# Designing a minibinder for a lipoyl-binding domain

A lone phenylalanine, set on a strand among acidic and aliphatic residues, marks the site studied here. The target is a lipoyl-binding domain-containing protein from Actinomycetota, possibly just one domain of it, and the binder is an 81-residue miniprotein. Every structure and binding outcome here is a computed prediction, and none comes from an experiment.

Target sequence: MAEITFALPDLGEGLQEATVLEWLVAEGDFVERNAPLVEVETTKSAVELPSPQSGTISRFHADEGATLEVGAPLITFTVSDDQAGIVGTVPVEEAPARRVRLRLPED

Starting binder: SSPFLEGSTVFAAKNAKEAIRRLKAFARENGYEAEGEPIGRTRDGKIRFIIRLYGFKSMAEMRAQKARLRAVAERIEREQQ

Co-folded model of the target and the binder:
């Protein structure tokens, strides 16, 4: 059994941080690569971040409401030892973050 | 500026068809639309769904209706346990 930790990815436009709005899955869930994991908020938009790989969620590194910098630990997965023999394969394809509609300020 | 915003919430259900039907009906009764899709499996084998919400004119309205829908979803989960 191996654990793999992924960081908050670069969201573009020089954004250096994002705030966790809602975890869409729970610790212990099995998720497939590209499943929506978490909704985060940046400057004026909310973004759904996809899972970078298939696996079982071991732990979150931030609670809802917490702000993370790009590059900070975000989530840790557990993979089986059978799949651990392939661990370290470069993630070849990143699914694009699903952009939610822009948030509008209330007048 | 856009008059419609999108929100989401999540739930896990034994009878997903019934749960989604009930959540869509609740949304429609309150003036918005909801759609669901599977996103994973819980540790105890249920399917986890994301429910996406449409038809809001403000973030405040979206957040209020998201909270109400989440409460309905939680009730459905308890009923199906």
């Amino acid at each position: 059994m191996a654990e793999i930790t992924f960081a908050l990815p670069d969201l573009g436009e020089g954004l250096q941080e994002a705030t966790v709005l809602e975890w869409l899955v729970a610790e212990g869930d099995f998720v497939e690569r590209n499943a929506p994991l978490v909704e985060v908020e940046t400057t004026k938009s909310a973004v759904e971040l996809p899972s970078p790989q298939s696996g079982t969620i071991s732990r979150f590194h931030a609670d809802e409401g917490a702000t993370l910098e790009v590059g900070a630990p975000l989530i840790t997965f557990t993979v089986s030892d059978d799949q651990a023999g392939i661990v370290g394969t470069v993630p070849v394809e990143e699914a694009p973050a699903r952009r939610v509609r822009l948030r509008l300020p209330e007048d | 500026s856009s008059p419609f915003l999108e929100g989401s919430t999540v739930f896990a259900a034994k009878n997903a068809k019934e749960a989604i039907r009930r959540l869509k009906a609740f949304a429609r009764e309150n003036g918005y639309e909801a759609e669901g899709e599977p996103i994973g499996r819980t540790r105890d084998g249920k399917i986890r769904f994301i429910i996406r919400l449409y038809g809001f004119k403000s973030m405040a309205e979206m957040r209020a209706q998201k909270a109400r829908l989440r409460a309905v979803a939680e009730r459905i989960e308890r009923e199906q346990q």

At the start, binder R41 on the second strand forms a backbone hydrogen bond with that phenylalanine, target F30. Binder V10, I39 and I50 rest against target L24. Salt bridges join binder R48 to target D29, binder R52 to target E48, binder K66 and R70 to target E22, and binder E6 to target R98.

All substitutions are in the binder. Each variant is made from and compared with the current lead, initially the starting design.

## 1. What do E6H and S58E do?

Prediction: Together they are expected to diminish binding greatly. Loop residue E6 pairs with target R98 and lies against target V100, while S58, in another loop, has no lasting contact. Histidine removes the negative charge that suits R98, but the variant cannot be placed reliably on the target, and neither substitution can be singled out.

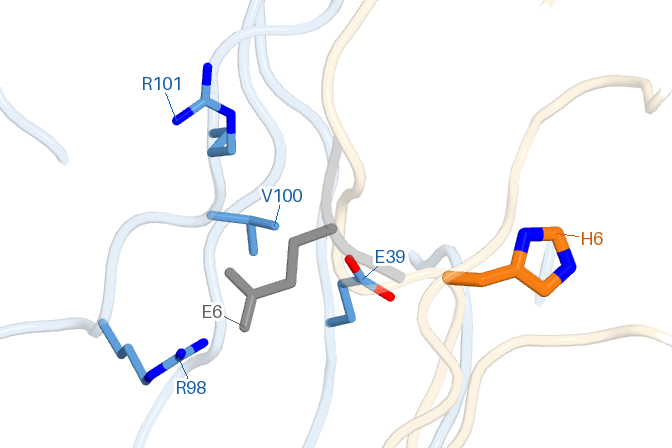
E6H, overlaid on the earlier pose near target E39, R98, V100 and R101, with the old side chain gray, the new one orange and target residues blue. Here and below, any dashes link polar atoms that lie close in one sampled model; the discussion ignores those that don't recur across predictions.

## 2. How do F4V and R43K fare?

Prediction: This pair is predicted to diminish binding. Both sit in loops, where F4 grazes target R101 and R43 grazes target G28 and D29. The variant has no dependable binding pose, which the loss of such faint contacts hardly explains.

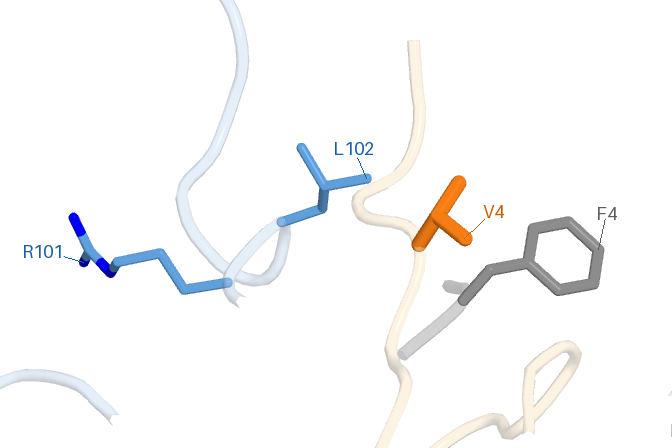
F4V beside target R101 and L102.

## 3. What follows from L5M and R48H?

Prediction: Modelled binding diminishes sharply, and the variant's placement is uncertain. Loop residue L5 only brushes target L102 and L104, whereas R48, on the third strand, forms a salt bridge with target D29. A shorter, mostly neutral histidine would probably replace that bridge poorly, though L5M may also contribute.

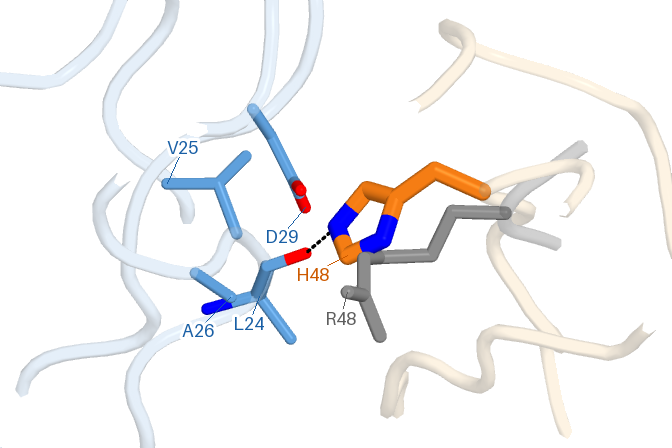
R48H near target L24, V25, A26 and D29.

## 4. What is the effect of S8T and R41V?

Prediction: The two are predicted to boost binding, and this variant becomes the current lead. In the loop, S8 skims target E22, L24, E39 and E48, while T8 skims only E48. V41 keeps the hydrogen bond to target F30, which needs only backbone atoms.

Elsewhere, binder E6 gains a salt bridge with target R99, binder R52 settles against R99 despite their like charges, and binder R70 loses its bridge to target E22. Which substitution helps is unresolved.

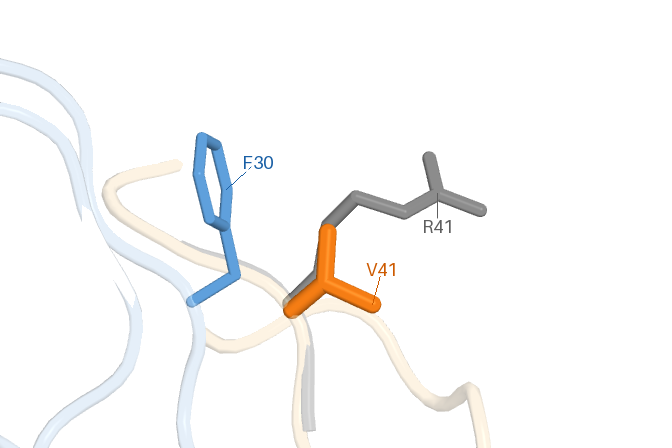
R41V beside target F30.

## 5. What about G40A with V41R?

Prediction: A boost in binding is expected, making this the current lead. On the second strand, G40 just reaches target F30 and V31, whereas A40 sits against target D29. Alanine adds a methyl group and restricts the backbone, which may steady the strand. The returning R41 keeps the backbone bond to F30 and could share the credit. The lead now differs from the start by S8T and G40A.

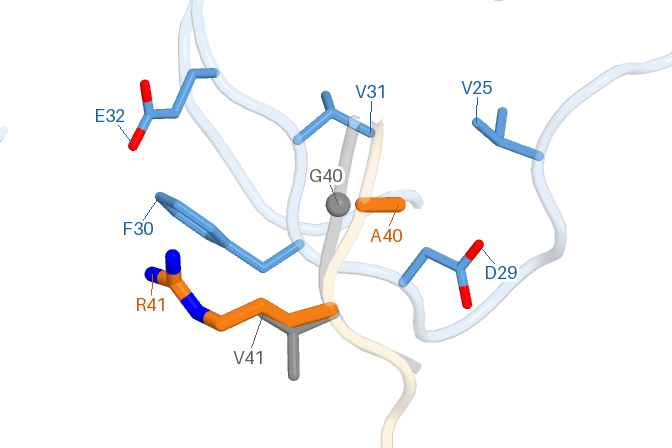
V41R and G40A near target V25, D29, F30, V31 and E32.

## 6. What does R41S do on its own?

Prediction: It diminishes computed binding. Serine retains the backbone hydrogen bond to target F30, as arginine and valine do, so that contact cannot explain the drop. Perhaps the larger side chains support the strand or shield the bond better.

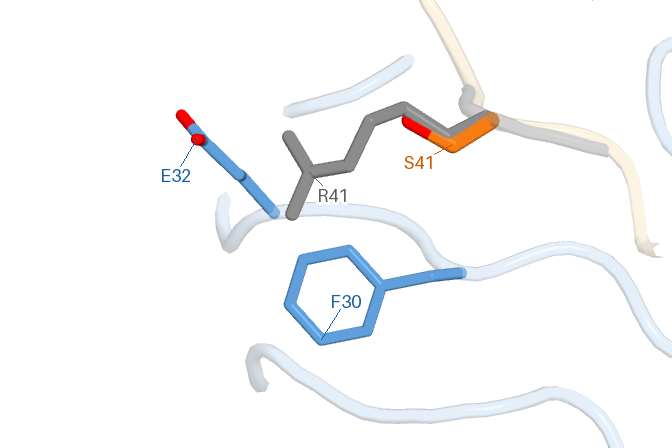
R41S beside target F30 and E32.

## 7. How does the binder respond to I39V and R41E?

Prediction: Binding is predicted to diminish greatly, with the binder adopting a different pose. I39, on the second strand, lies against target L24, V25 and P36, while V39 meets target N34 instead. E41 loses the bond to target F30 and merely grazes target P91, V92 and E93. Less hydrophobic bulk and a negative charge near an acidic surface are both plausible causes.

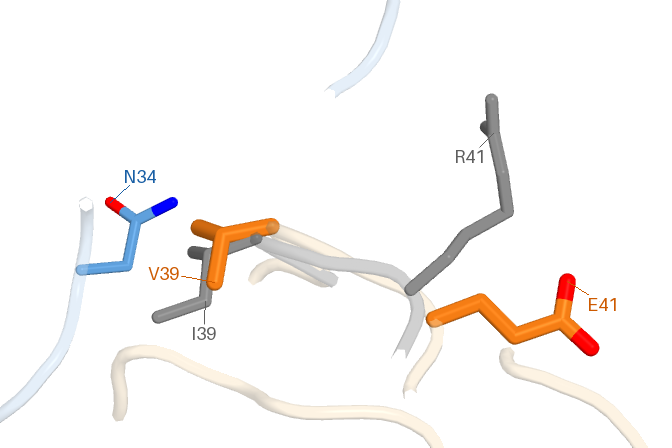
I39V and R41E near target N34, with the old binder overlaid on the new pose.

## 8. What comes of A40D and M59I?

Prediction: A large loss of binding is expected, and no reliable pose emerges. A40 touches target D29, so aspartate here would likely set two negative charges side by side. M59, on the second helix, has only a glancing contact with target R103, but its replacement cannot be ruled out as a cause.

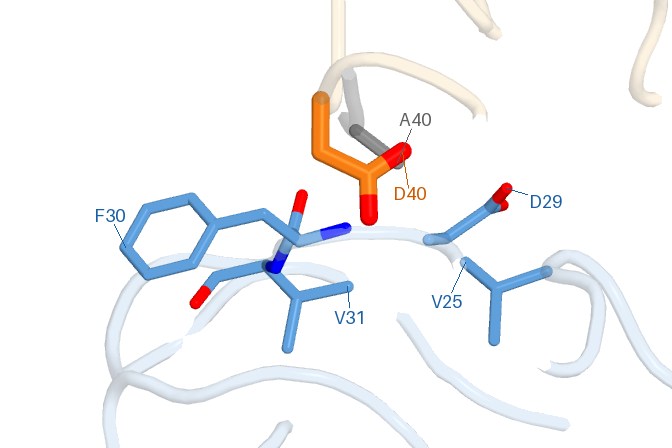
A40D, overlaid on the earlier pose near target V25, D29, F30 and V31.

## 9. What does F4R change?

Prediction: This single substitution is predicted to boost binding and joins the current lead. Neither phenylalanine nor arginine at this loop position holds a steady contact here, so the contacts leave the gain unexplained. Added positive charge may suit the acidic site from a distance.

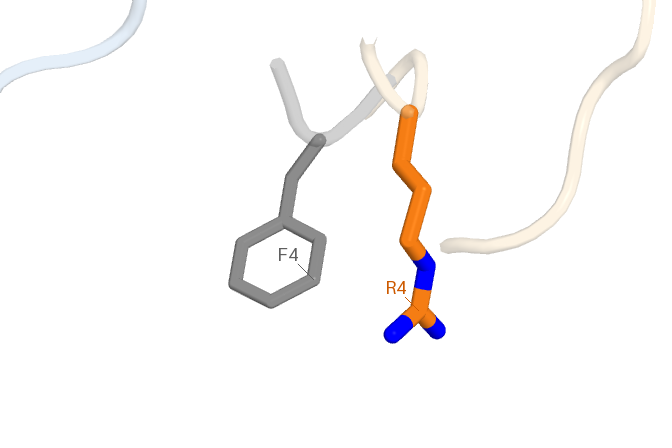
F4R, with no target residue close enough to show.

## 10. How do S2D and E37R perform?

Prediction: In the model, they diminish binding. Loop position 2 stays clear of the target with either residue. On the second strand, E37 has no lasting contact and R37 reaches target P36, but binder R52 loses its close contact with target R99. Another positive charge near R99 may be unwelcome.

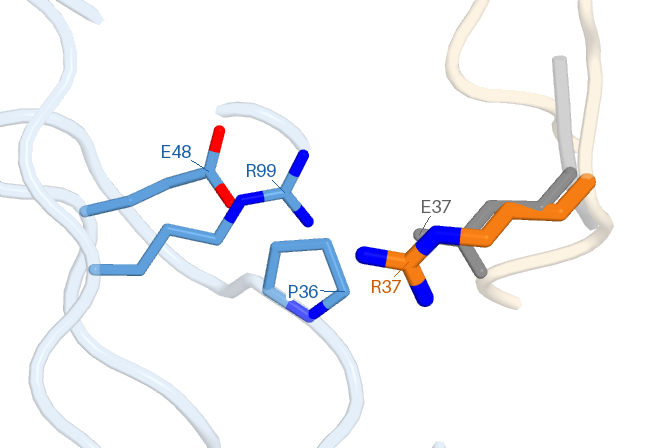
E37R near target P36, E48 and R99.

## 11. What happens with E6N and F26Y?

Prediction: Binding is expected to diminish, and the pose shifts. In the current lead, E6 bridges to target R101, while neutral N6 has no steady partner. Position 26, on the first helix, makes no stable target contact before or after. Binder T8 gains contact with target L24 and binder R52 leaves target R99, so weaker ties to the target's arginine-rich tail may be responsible.

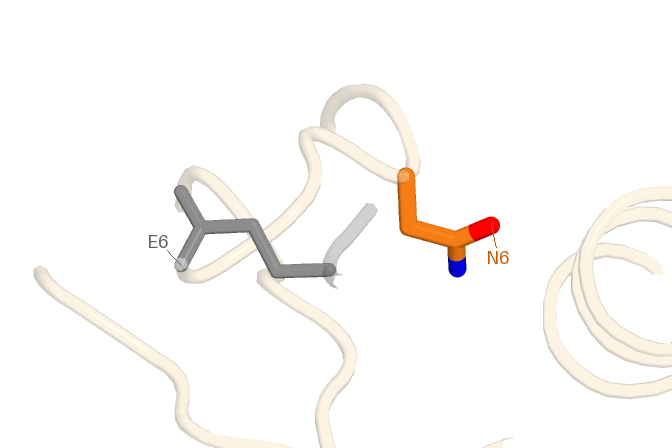
E6N, with the old binder overlaid on the new pose and no target residue close enough to show.

## 12. What do E6N, G7A and E37R do together?

Prediction: The trio diminishes predicted binding. N6 gives up the salt bridge to target R101, and A7 loses the light touch that loop residue G7 has with it. R37 only brushes target P36, and binder R52 no longer rests on target R99. The lost contacts apparently outweigh the small new one.

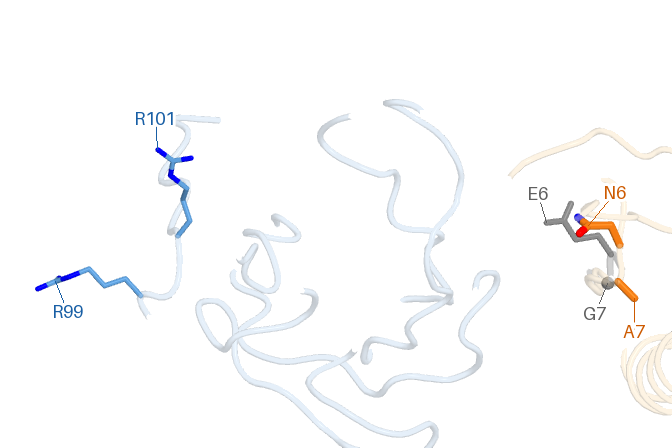
E6N and G7A near target R99 and R101.

## 13. And E6N with E37R alone?

Prediction: These are predicted to diminish binding steeply. Again the bridge to target R101 disappears, R37 grazes target P36, and binder R52 loses its hold on target R99. The pose also shifts, bringing binder R43 against target G28. G7A seems to soften the loss in the previous variant, though no contact of A7 shows why.

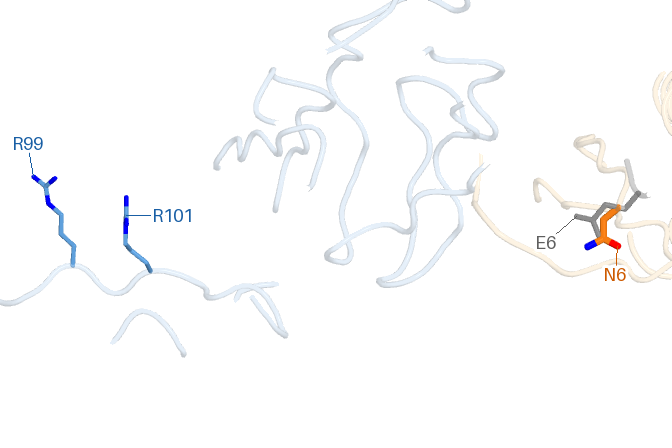
E6N near target R99 and R101.

## 14. What results from S2D and K17E?

Prediction: Computed binding is essentially unchanged, and the current lead stays. Neither loop position 2 nor position 17, on the first helix, has a steady target contact before or after. The added negative charge is probably too far from the interface to matter.

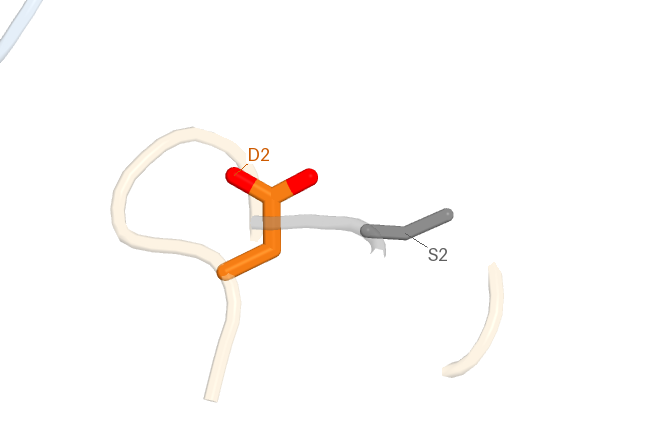
S2D, with the old binder overlaid on the new pose and no target residue close enough to show.

## 15. How do I50S and M59T affect the complex?

Prediction: They are expected to diminish binding severely. I50, on the third strand, lightly touches target L24, P36 and E48, and M59 skims target E106. Neither replacement keeps these contacts. The pose shifts, and binder R52 loses both its bridge to target E48 and its contact with target R99. Isoleucine may brace this region in a way small, polar serine cannot, though M59T is not tested separately.

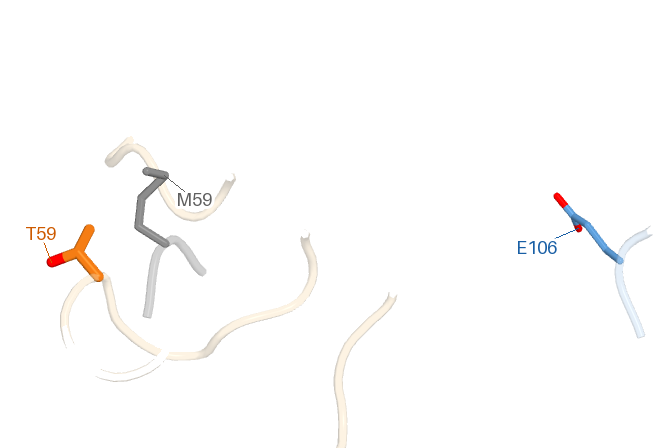
M59T beside target E106.

## 16. What is the outcome of I39V and I50T?

Prediction: Modelled binding again diminishes by a wide margin. V39 keeps target P36 but loses L24 and V25, while T50 loses isoleucine's light contacts with target L24, P36 and E48. Both side chains are smaller and threonine is polar, so the pair probably leaves this hydrophobic patch poorly covered.

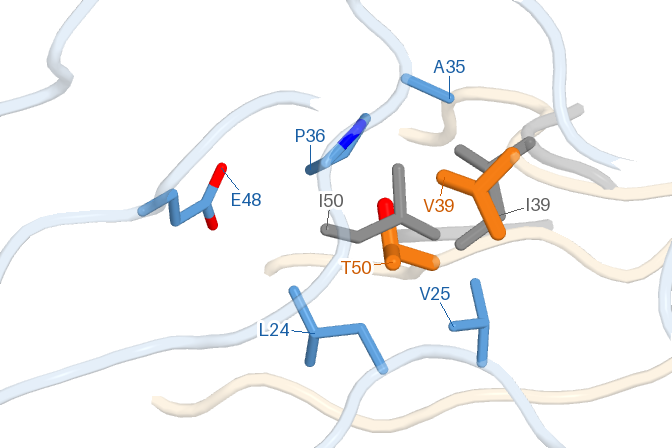
I39V and I50T near target L24, V25, A35, P36 and E48.

## 17. What do S2D, P3F and E6N do in combination?

Prediction: They are predicted to boost binding, and the variant becomes the current lead. Loop positions 2 and 3 have no steady target contact before or after. N6 trades the bridge to target R101 for a slight touch on target E22. As the pose shifts, binder R52 leaves target R99, while binder R4 forms salt bridges with target E22 and E39 and lies against L24.

Replacing the rigid proline may free the loop to deliver R4. That is only an inference, since P3F is never tried alone, although the earlier E6N variants lack it and all fare worse than their lead.

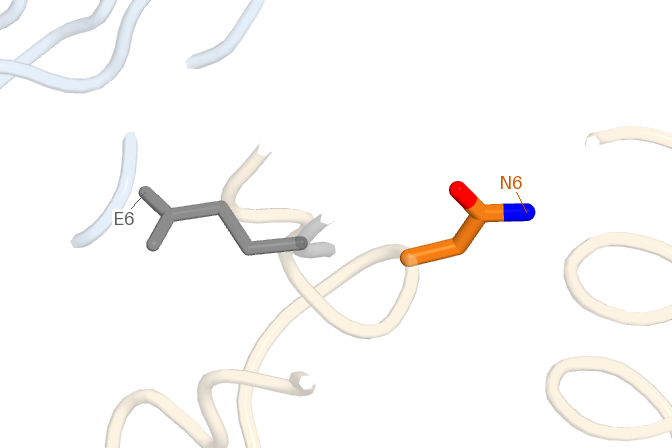
E6N, with the old binder overlaid on the new pose and no target residue close enough to show.

## What does this target want from a binder?

The best design is variant 17, carrying S2D, P3F, F4R, E6N, S8T and G40A. It is predicted to bind far better than the start, through a confidently modelled interface.

Final binder: SDFRLNGTTVFAAKNAKEAIRRLKAFARENGYEAEGEPIARTRDGKIRFIIRLYGFKSMAEMRAQKARLRAVAERIEREQQ

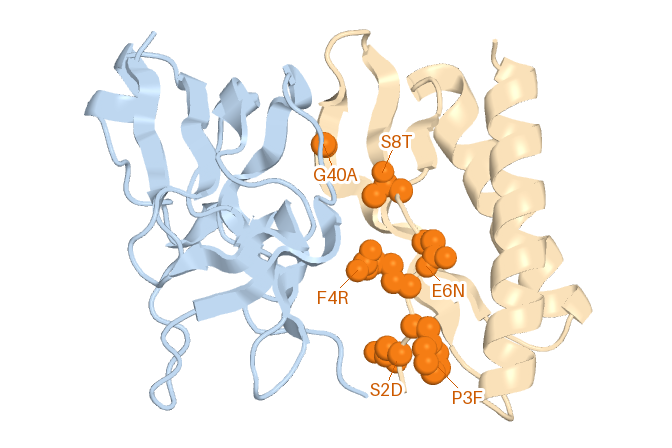
The whole final complex, with the target pale blue, the binder pale orange and side chains that differ from the start shown as orange spheres.

The predictions favor arginines facing the target's acidic residues. Binder R4 bridges to target E22, E39 and E48, binder R48 to target D29, and binder R52 to target E48. In the same loop as R4, binder G7 makes a backbone hydrogen bond to target E22 and binder T8 rests on target L24.

They also favor hydrophobic bulk at binder positions 39 and 50, where I39 covers target L24, V25 and P36, and I50 meets P36. Along the second strand, a small, uncharged A40 fits against target D29, and binder R41 both bonds to the backbone of target F30 and lies against it. Just beyond, binder R43 touches target G28.

The predictions disfavor serine at binder position 41 and, less certainly because these come in combinations, acidic residues at 40 or 41, smaller side chains at 39 or 50, histidine at 48 and arginine at 37. Removing binder E6's charge is favored only in the variant where R4 engages the acidic patch.